Target, the CRISPR-associated endoribonuclease Cas2 (the sequence may be one domain of it): MILISYDISDTKLRTKFMKYILRFGNRVQMSVYEIDNSSRVLKNIMADIENEFMPKFSEADSILIMNLSASSEVIRMGHAVHDESDLLIV

Starting binder, an antibody Fv made of a heavy-chain (HC) and a light-chain (LC) variable domain: VH: QVQLQQSGAELSKPGASVKMSCKASGYTFTNSLMHWIKQRPGQGLEWIGYILPDDGSTEYNQNFKDKATLTADKSSSTAYMELSSLTSEDSAVYYCARGYGGLDYWGQGTTLTVSS VL: DIQLTQSPSSLAVSAGDNVTMSCKSSQSSSGFASSSLMMAWYQQKPGQSPKLLIYWASDRYSGVPDRFTGSGSGTDFTLTISRVQVEDLAIYYCHQRGDTYTFGGGTKLEIK

This is the structural model for those sequences.
């Protein structure tokens, strides 16, 4: 599983990136998205980030990419947490 | 066991409006785009638009901007599409579909018939 | 907007044959390296909703037989069905997810 988190200050650029990443994955929470674990897909996404988004970044803008192994543990907590059921509160 | 259950067939008059529904189960409704697709009898598939149910963000095919309105109710895990100013050209099967890299789950379709 | 041209519009083959169908985009990459990954293929059998076969140009969806193969990049994409079976009678649609979400016109596959 690959998690992509972003912090982009410009609202127009942030919305453009959100709509871009939604082509490949699902929202986990605000500004955090998951995509299928594929090195081929990730390589192309990283190229697009570098060539099409990063030239427009402000000094404070960043994207965090976490390539998680099958043994990695992801824990979600809070009242708004949903998974494969209608309601799950942890 | 992802399921998209669409509302039943609609019979409408020209100039009226219709609102159809797509109830999602078996996944987190707010985390995936919900797409709507039109298919006229004997014709291909035409993308109408999508909604992200979490924040209500939408995108529309230019041809449907003044025709379709997409909404979602997070509490009932239900997406809606309203079609306005109906004409015979709006007679079609309408699908909801979920996905990101591809549309992996589709509803059964809602048939709309617009006749005078 | 992007237009997708599928060819042929229809074909008829015998069971056991191999089939190749084409989907061509009117535009090359919109500047994204990932644009070649934004192609998907769907199967629609008579009276049914479409079903996802291939996404990201070449990845088979879960449960799709390995006789279905997607390939291509840039503007040219293909779906190959090896050892066609009677149940493969359907219309096949390509779908590109770029700035807009566009379907091709479909290729109707008939089995003699």
């Amino acid at each position: 599983m690959i998690l992509i988190s972003y912090d982009i200050s410009d609202t127009k650029l942030r919305t453009k990136f959100m709509k871009y990443i939604l082509r490949f994955g699902n929202r986990v929470q605000m500004s955090v998205y998951e995509i299928d674990n594929s090195s081929r897909v990730l390589k192309n996404i990283m190229a697009d980030i570098e060539n099409e988004f990063m030239p427009k970044f402000s000094e404070a803008d960043s994207i965090l990419i976490m390539n998680l192994s099958a043994s990695s543990e992801v824990i979600r907590m809070g009242h708004a947490v949903h998974d494969e059921s209608d309601l799950l509160i942890v | 066991q992802v399921q998209l259950q669409q509302s039943g067939a609609e019979l409408s008059k020209p100039g009226a409006s219709v609102k159809m529904s797509c109830k999602a189960s078996g996944y987190t409704f707010t985390n995936s785009l919900m797409h709507w697709i039109k298919q006229r009898p004997g014709q291909g598939l035409e993308w109408i638009g999508y909604i992200l149910p979490d924040d209500g963000s939408t995108e529309y095919n230019q041809n449907f901007k003044d025709k379709a309105t997409l909404t979602a109710d997070k509490s009932s895990s239900t997406a809606y599409m309203e079609l306005s100013s109906l004409t015979s050209e709006d007679s079609a099967v309408y699908y909801c579909a979920r996905g990101y890299g591809g549309l992996d789950y589709w509803g059964q379709g809602t048939t709309l018939t617009v006749s005078s | 907007d992007i237009q997708l041209t599928q060819s042929p519009s229809s074909l008829a083959v015998s069971a056991g044959d191999n089939v190749t169908m084409s989907c061509k985009s009117s535009q090359s990459s919109s500047g994204f390296a990932s644009s070649s990954l934004m192609m998907a293929w769907y199967q629609q059998k008579p009276g049914q909703s479409p079903k996802l076969l291939i996404y990201w140009a070449s990845d088979r969806y879960s449960g799709v037989p390995d006789r279905f193969t997607g390939s291509g990049s840039g503007t040219d994409f293909t779906l190959t069905i090896s050892r066609v079976q009677v149940e493969d009678l359907a219309i096949y649609y390509c779908h590109q997810r770029g700035d807009t979400y566009t379907f091709g016109g479909g290729t109707k596959l008939e089995i003699k």

Cas2 works with Cas1 when bacteria and archaea store fragments of foreign DNA in their CRISPR arrays. Residues are numbered sequentially along each chain, not by an antibody scheme. Binder residues carry the label HC or LC; residues without one belong to the target.

The site combines a helix (Met18 to Phe24), the strand that follows it (Gly25 to Val28), a neighboring strand and loop (Glu34 to Ser38), and a second helical stretch (Arg40 to Phe53). It is rich in charge. Lys19, Arg23, Arg27 and Arg40 are basic, Glu34, Asp36, Asp48 and Glu52 are acidic, and Phe24, Leu22 and Val41 offer greasy surface between them. In the starting model, HC Asp54 and HC Glu59 formed salt bridges with Arg27 and Lys19, while LC Asp59 and LC Asp99 did so with Arg40 and Arg23. LC Phe32 lay over Tyr20 and Phe53.

All the structures and effects described here were computed, and no experiment has checked them.

Each round applied one or more changes to the best design so far, called the reference.

Round 1: HC Tyr100Gln + LC Gly98Asp

In the starting design, HC Tyr100 in CDR-H3 lay across Phe24, Gly25, Asn26 and Asp36 and hydrogen-bonded to Asp36. LC Gly98, in CDR-L3, used its backbone to hydrogen-bond to Arg23. With both changes in place, predicted affinity stayed level, and the starting design remained the reference. HC Gln100 now touched only Asn26, with a hydrogen bond, and LC Asp98 made little contact with Arg23. Nearby, LC Arg97 gained a hydrogen bond to the backbone of Arg23, while HC Gly101 lost its own backbone link there. Glutamine's polar fit to Asn26 may have offset the lost aromatic contact.

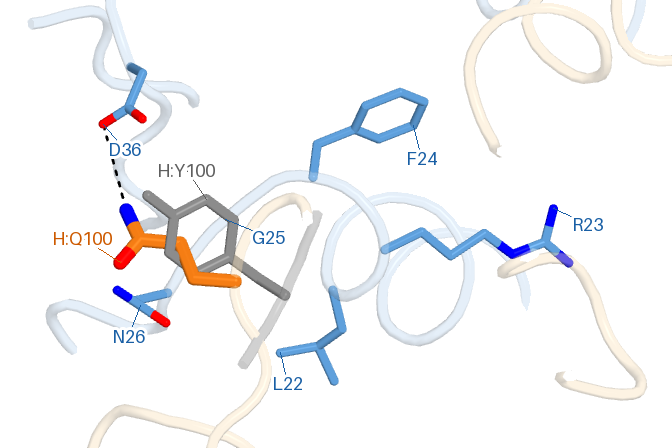
HC Tyr100Gln beside target residues Leu22, Arg23, Phe24, Gly25, Asn26 and Asp36, with the old side chain in gray, the new one in orange and the target's residues in blue. Throughout, dashed lines are the polar contacts of just the one model drawn; the text counts only contacts that most of the models share.

Round 2: HC Gly101Tyr + LC Leu37Ile

HC Gly101, in CDR-H3, had no side chain to offer and met Arg23 through a backbone-to-backbone hydrogen bond. LC Leu37, in CDR-L1, rested on Val41 and Asn44. The pair was predicted to bind more tightly, and both changes were carried into the reference. HC Tyr101 covered Phe24, Gly25, Ile35 and Asp36 and hydrogen-bonded to the backbone of Asp36. HC Tyr100 shifted off Phe24 and Gly25 and bonded to Glu34 instead of Asp36. LC Ile37 kept the contacts of the leucine. The added aromatic surface at HC 101 is a likely contributor, though the two changes were not separated.

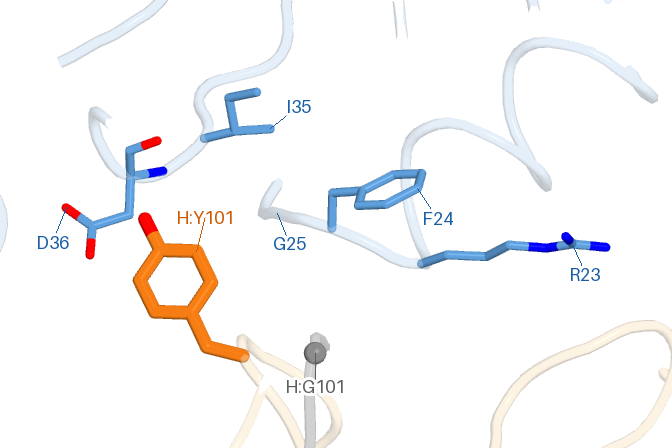
HC Gly101Tyr beside target residues Arg23, Phe24, Gly25, Ile35 and Asp36.

Round 3: HC Gly99Gln

HC Gly99, near the start of CDR-H3, had no lasting contact with the target. Replacing it with glutamine left the predicted affinity about where it was, so the glycine stayed in the reference. The new side chain did hydrogen-bond to the backbone of Leu22. In the same model, LC Asp59 sat close to the like-charged Asp36. One added polar contact was apparently not enough to shift the balance.

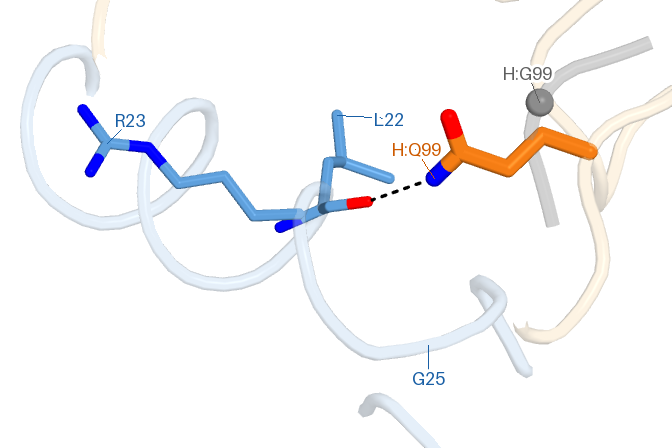
HC Gly99Gln beside target residues Leu22, Arg23 and Gly25.

Round 4: LC Ala33Leu + LC Ile37Pro + LC Arg97Gln

Two of these positions lie in CDR-L1: LC Ala33, whose backbone hydrogen-bonded to Asp48, and LC Ile37, which rested on Val41 and Asn44. The third, LC Arg97 in CDR-L3, lay against Arg23. Together the changes were predicted to impair binding, and none was kept. LC Leu33 only grazed Asp48 and Glu52, LC Pro37 lost the target altogether, and LC Gln97 hydrogen-bonded to Arg23 through its backbone. LC Ser34 also came away from Phe24. The loss of greasy contact at LC 37 may have contributed, but the trio does not show which change did the harm.

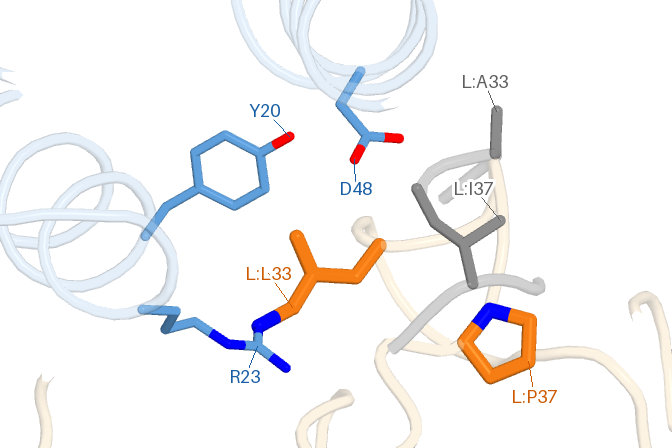
LC Ala33Leu and LC Ile37Pro beside target residues Tyr20, Arg23 and Asp48, with the old binder laid onto the new pose.

Round 5: LC Arg97Gln

This round made the CDR-L3 change on its own. In the reference, LC Arg97 was pressed against Arg23, placing two positive charges side by side. The modelled interface improved, and LC Gln97 joined the reference. The glutamine made only light contact with Arg23, and LC Ile37 lost its contact with Asn44. Since no new contact accounts for the gain, relief of the repulsion between like charges is the likeliest reason.

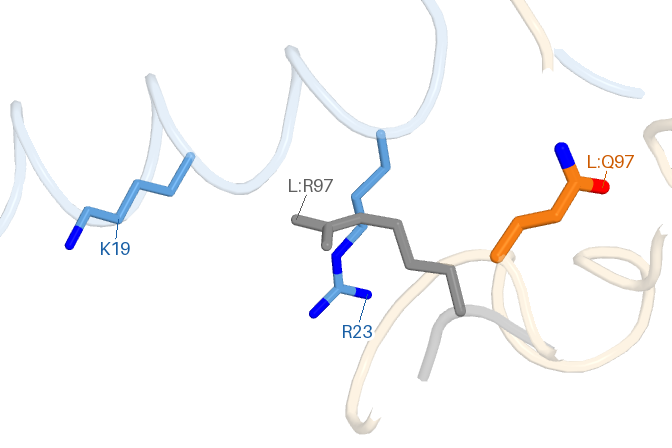
LC Arg97Gln beside target residues Lys19 and Arg23.

Round 6: LC Ser58Thr

LC Ser58, in CDR-L2, hydrogen-bonded to Arg40. Threonine keeps the hydroxyl and adds a methyl group. Predicted affinity did not move appreciably, and the serine was retained. LC Thr58 made the same hydrogen bond to Arg40, and LC Ile37 regained Asn44. With the hydroxyl preserved, a neutral result is unsurprising.

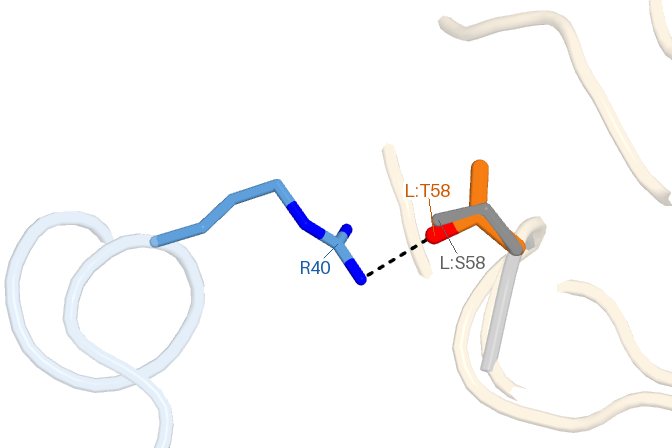
LC Ser58Thr beside target residue Arg40.

Round 7: LC Ser34Arg

LC Ser34 was a well-connected residue in CDR-L1. It hydrogen-bonded to Tyr20 and Asp48, touched Phe24 and Asn44, and added a backbone hydrogen bond to Asp48. The arginine was predicted to bind more weakly, so the serine stayed. LC Arg34 kept only slight contact with Asp48. Although its positive charge might seem suited to that aspartate, the side chain is probably too large for a place that serine filled closely.

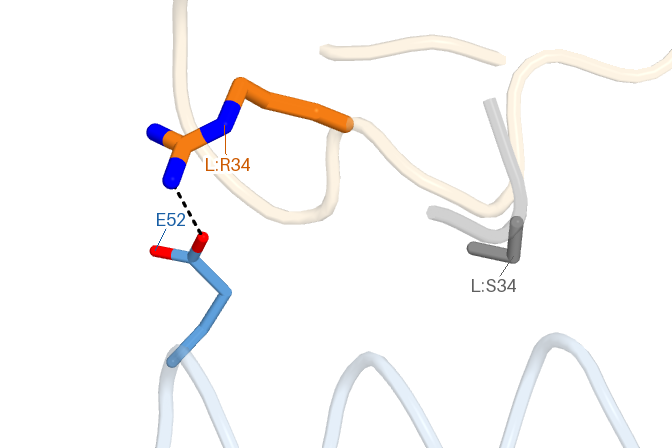
LC Ser34Arg beside target residue Glu52, with the old binder laid onto the new pose.

Round 8: HC Asp55Glu + LC Ser34Pro + LC Tyr101Gly

HC Asp55, in CDR-H2, sat at the edge of Met18, and LC Tyr101, in CDR-L3, at the edge of Arg23. LC Ser34 had the same network as before. This combination sharply lowered predicted affinity and was dropped. HC Glu55 did lie against Met18, but LC Pro34 kept only Tyr20 and Phe24, and LC Gly101 touched nothing. HC Asp54 also lost its packing on Arg27, and HC Glu59 its packing on Lys19. Proline cannot replace the hydrogen bonds of the serine side chain, which may explain part of the drop.

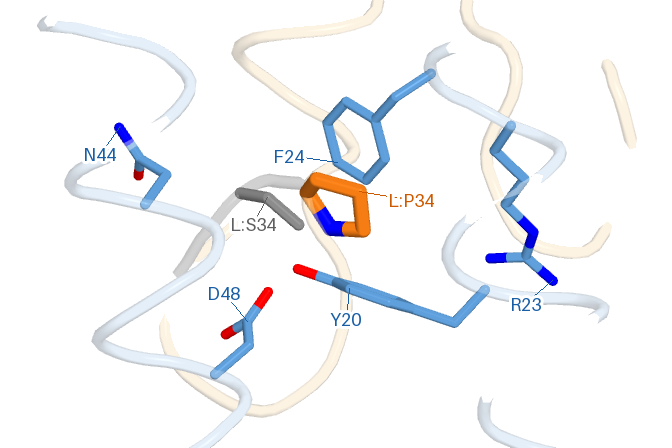
LC Ser34Pro beside target residues Tyr20, Arg23, Phe24, Asn44 and Asp48.

Round 9: HC Tyr100Arg + LC Asp99Gly

By this stage HC Tyr100 lay on Asn26 and hydrogen-bonded to Glu34, while LC Asp99, in CDR-L3, held a salt bridge with Arg23. Changing both produced no clear difference in predicted affinity, and the reference stood. HC Arg100 formed salt bridges with Glu34 and Glu84 and hydrogen-bonded to Asn26. LC Gly99 reached Arg23 through its backbone. Against this, HC Ser32 lost its bond to Asn26, and HC Tyr101 lost Phe24 and Ile35. New charge pairing seems to have been paid for elsewhere.

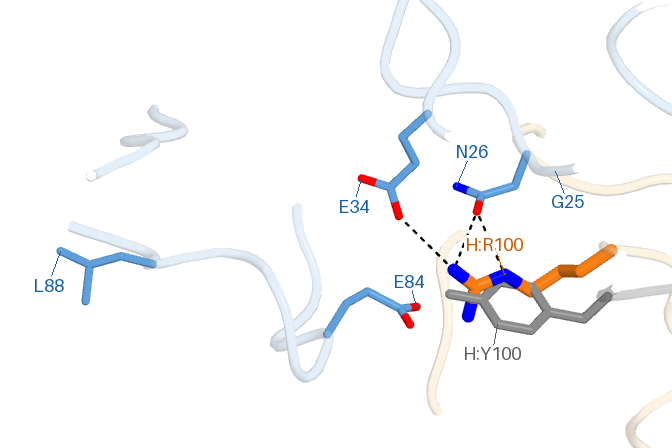
HC Tyr100Arg beside target residues Gly25, Asn26, Glu34, Glu84 and Leu88.

Round 10: HC Ser32Gly + HC Tyr100Arg + LC Ser34Arg

HC Ser32, in CDR-H1, hydrogen-bonded to Asn26. HC Tyr100 and LC Ser34 had the contacts already described. The trio was predicted to bind much more weakly, and nothing was carried forward. HC Gly32 barely met Asn26, HC Arg100 touched Asn26 without reaching Glu34, and LC Arg34 kept only a backbone hydrogen bond to Asp48. HC Tyr101 also lost Ile35 and the backbone of Asp36. LC Ser34Arg had already done harm alone, so it probably contributed here; the share due to HC Ser32Gly is unknown.

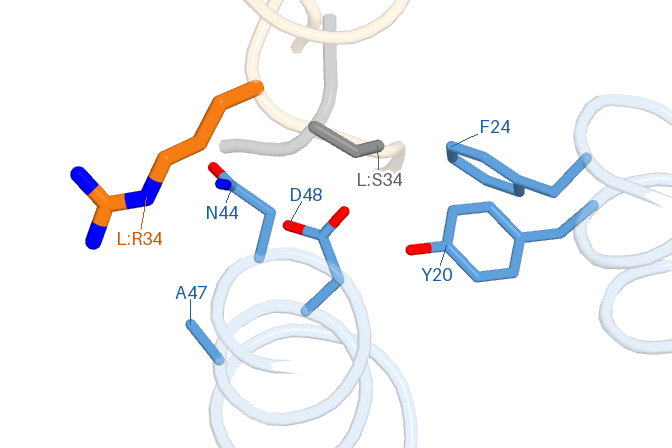
LC Ser34Arg beside target residues Tyr20, Phe24, Asn44, Ala47 and Asp48.

Round 11: HC Asp55Tyr + HC Ser57Thr

Both positions belong to CDR-H2 and sat at the margin of the site, HC Asp55 near Met18 and HC Ser57 near Met18 and Lys19. The modelled interface neither improved nor deteriorated noticeably, and the original residues remained. HC Tyr55 now lay on Met18, and HC Thr57 on Met18 and Lys19. Extra contact at this edge evidently counted for little in the prediction.

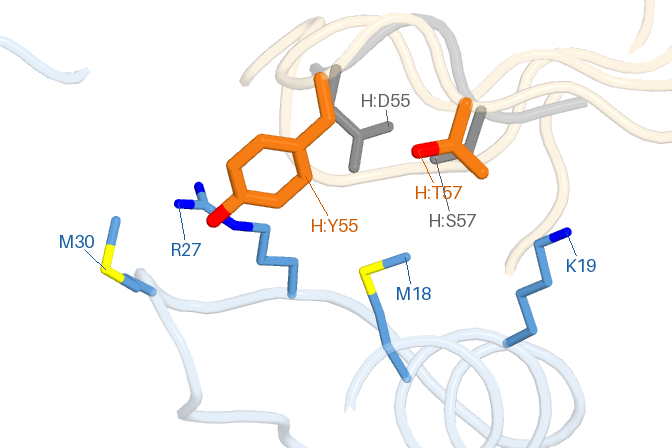
HC Asp55Tyr and HC Ser57Thr beside target residues Met18, Lys19, Arg27 and Met30.

Round 12: HC Tyr100Asp + LC Gly31Lys + LC Asp99Arg

HC Tyr100 bonded to Glu34, LC Gly31 in CDR-L1 skirted Glu52, and LC Asp99 paired with Arg23. Predicted affinity fell steeply, and the reference was unchanged. The model could not place the altered residues reliably, so their new contacts cannot be read. Two of the changes set like charges near each other, aspartate by Glu34 and arginine by Arg23, which is a plausible cause.

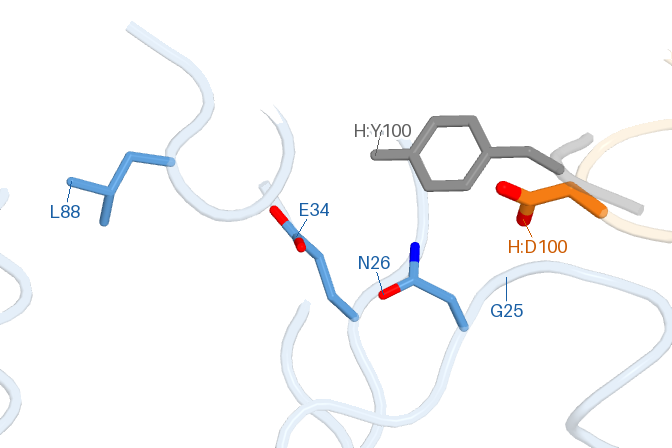
HC Tyr100Asp beside target residues Gly25, Asn26, Glu34 and Leu88.

Round 13: HC Tyr100Arg

Here the arginine was tried without any partner, in place of the tyrosine that touched Asn26 and bonded to Glu34. Predicted affinity held steady, and HC Tyr100 was kept. HC Arg100 formed a salt bridge with Glu34 and a hydrogen bond to Asn26. However, HC Ser32 lost Asn26, HC Glu59 lost its packing on Lys19, and HC Tyr101 lost Phe24. As before, the charge pairing was probably balanced by losses around it.

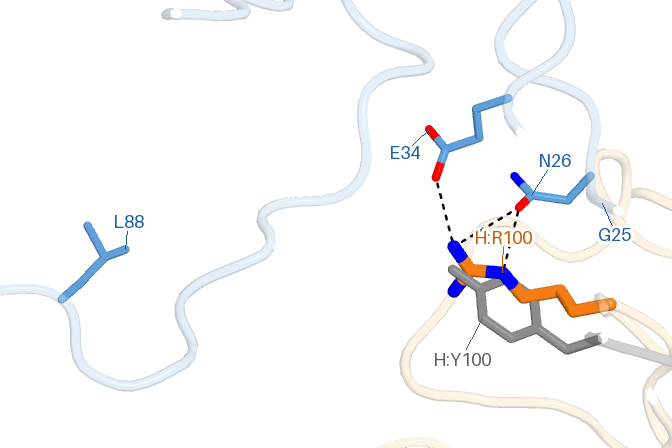
HC Tyr100Arg, made alone, beside target residues Gly25, Asn26, Glu34 and Leu88.

Round 14: LC Ala33Phe + LC Met38Asn

LC Ala33 contributed its backbone hydrogen bond to Asp48, and LC Met38, deeper in CDR-L1, lay on Arg23 and Phe24. The two changes were predicted to impair binding and were not adopted. LC Phe33 kept the backbone bond and added contact with Ala47. LC Asn38 bonded to the backbone of Arg23 and still touched Phe24. HC Tyr101 lost Ile35, and LC Tyr55 its hydrogen bond to Asp36. These contacts do not clearly explain the decline.

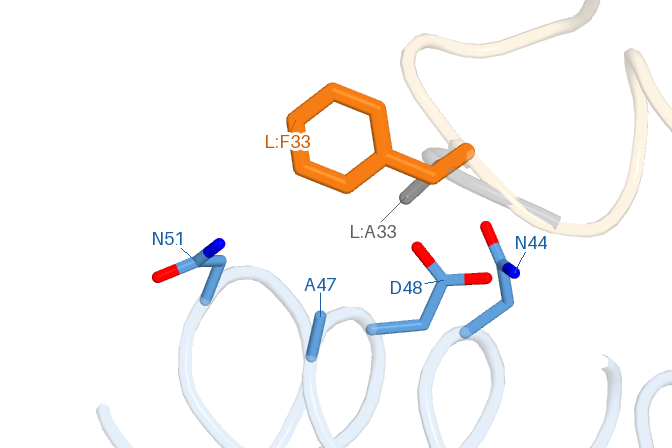
LC Ala33Phe beside target residues Asn44, Ala47, Asp48 and Asn51.

Round 15: HC Leu33Phe + LC Gly31Asp + LC Ala33Asp

HC Leu33, in CDR-H1, rested on Leu22. LC Gly31 was near Glu52, and LC Ala33 held Asp48 through its backbone. As a set, the changes weakened predicted binding, and the reference was retained. HC Phe33 covered Lys19 as well as Leu22, and LC Asp33 added a hydrogen bond to Asn44. But LC Asp31 faced the like-charged Glu52, and HC Glu59 lost its salt bridge with Lys19. More negative charge beside an acidic helix is a reasonable suspect.

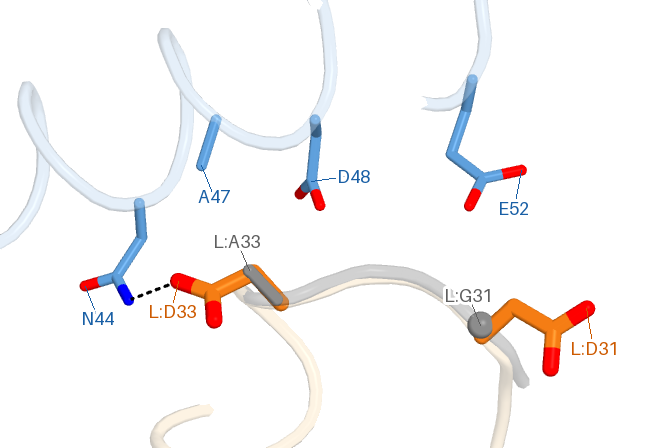
LC Ala33Asp and LC Gly31Asp beside target residues Asn44, Ala47, Asp48 and Glu52.

Round 16: HC Gly99Gln + LC Ser35Asn

HC Gly99 made slight contact with Asn26, and LC Ser35, in CDR-L1, slight contact with Arg23. Together the changes were predicted to improve binding, and both entered the reference. HC Gln99 hydrogen-bonded to the backbones of Leu22 and Arg23; LC Asn35 still only brushed Arg23, and HC Tyr101 lost Phe24. The polar reach of glutamine may have helped, but it had been neutral alone against an earlier reference, so the credit stays with the pair.

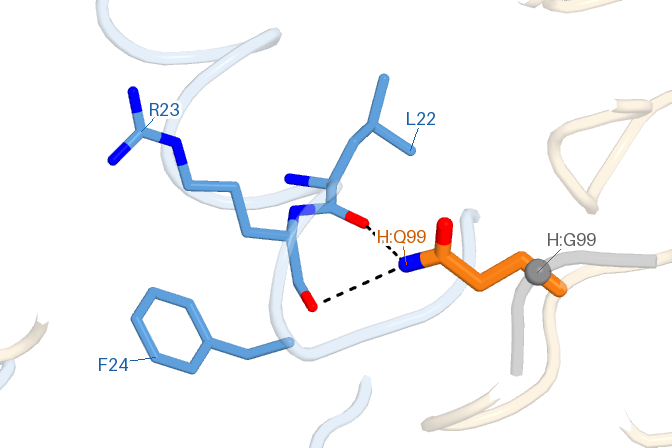
HC Gly99Gln beside target residues Leu22, Arg23 and Phe24.

Round 17: LC Met38Ser + LC Tyr55Leu + LC Gly98Val

LC Met38 lay on Arg23 and Phe24, LC Tyr55 at the edge of CDR-L2 hydrogen-bonded to Asp36, and LC Gly98 touched Arg23 lightly. Predicted affinity rose, and all three changes were carried forward. LC Ser38 hydrogen-bonded to Arg23, as LC Ser34 now did too. LC Leu55 left the target, and LC Val98 stayed marginal. HC Tyr100 gained Asp86, while LC Asp99 lost its salt bridge with Arg23. A small polar residue may suit Arg23 better than methionine did, though the trio was never split.

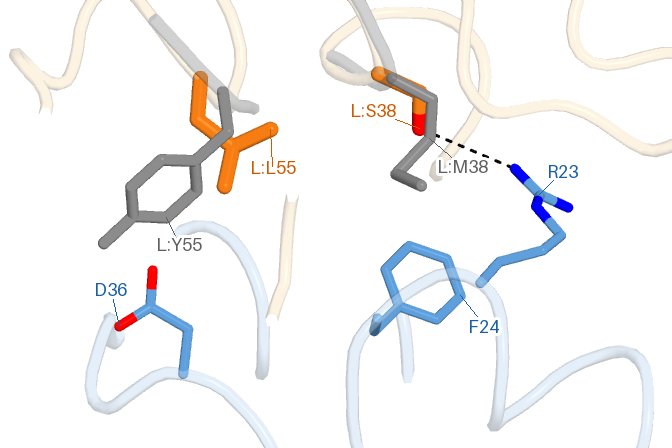
LC Met38Ser and LC Tyr55Leu beside target residues Arg23, Phe24 and Asp36.

The final design

The last reference was the best design overall, with a predicted affinity far above that of the start. It carries HC Gly99Gln + HC Gly101Tyr + LC Ser35Asn + LC Leu37Ile + LC Met38Ser + LC Tyr55Leu + LC Arg97Gln + LC Gly98Val.

Final binder: VH: QVQLQQSGAELSKPGASVKMSCKASGYTFTNSLMHWIKQRPGQGLEWIGYILPDDGSTEYNQNFKDKATLTADKSSSTAYMELSSLTSEDSAVYYCARQYYGLDYWGQGTTLTVSS VL: DIQLTQSPSSLAVSAGDNVTMSCKSSQSSSGFASNSISMAWYQQKPGQSPKLLILWASDRYSGVPDRFTGSGSGTDFTLTISRVQVEDLAIYYCHQQVDTYTFGGGTKLEIK

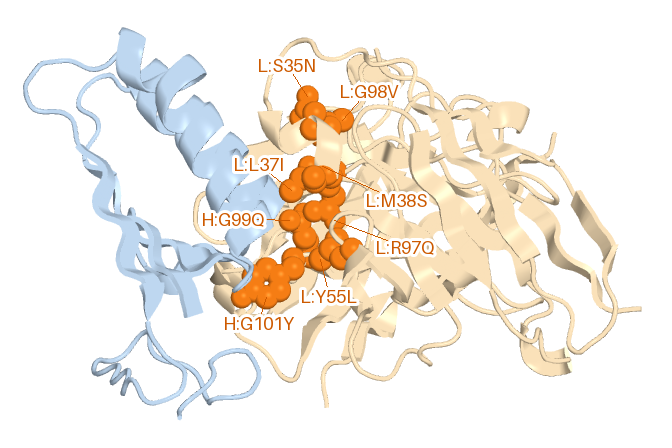
The whole final complex, with the target in pale blue, the binder in pale orange and the side chains that differ from the start as orange spheres.

What this target wants from a binder

The predictions favor a binder that answers each charge on Cas2 with its opposite and fills the gaps with well-fitted small or aromatic side chains. Acidic residues at HC 54, HC 59 and LC 59 pair with Arg27, Lys19 and Arg40 in the final model; none was varied, so their importance is inferred from contacts alone.

In CDR-H3, tyrosine at HC 101 is favored over Gly25, Ile35 and Asp36, although it arrived with another change. HC 100 accepts tyrosine or arginine near Glu34, whereas aspartate appeared only in a steeply losing set. Glutamine at HC 99 is at worst neutral.

In CDR-L1, LC 34 calls for serine: arginine was harmful alone, and proline appeared in a poor combination. Alanine at LC 33 also looks best left in place, since leucine, phenylalanine and aspartate all came in losing sets, though never alone. LC 37 seems to want a greasy residue against Val41, with proline a doubtful choice.

Around Arg23, the clearest lesson is to avoid a positive charge at LC 97, where glutamine helped by itself. Serine at LC 38 is promising but unproven, because asparagine there belonged to a losing pair. Finally, added acid near Asp48 and Glu52 is best avoided, and extra bulk at the Met18 edge appears to earn little.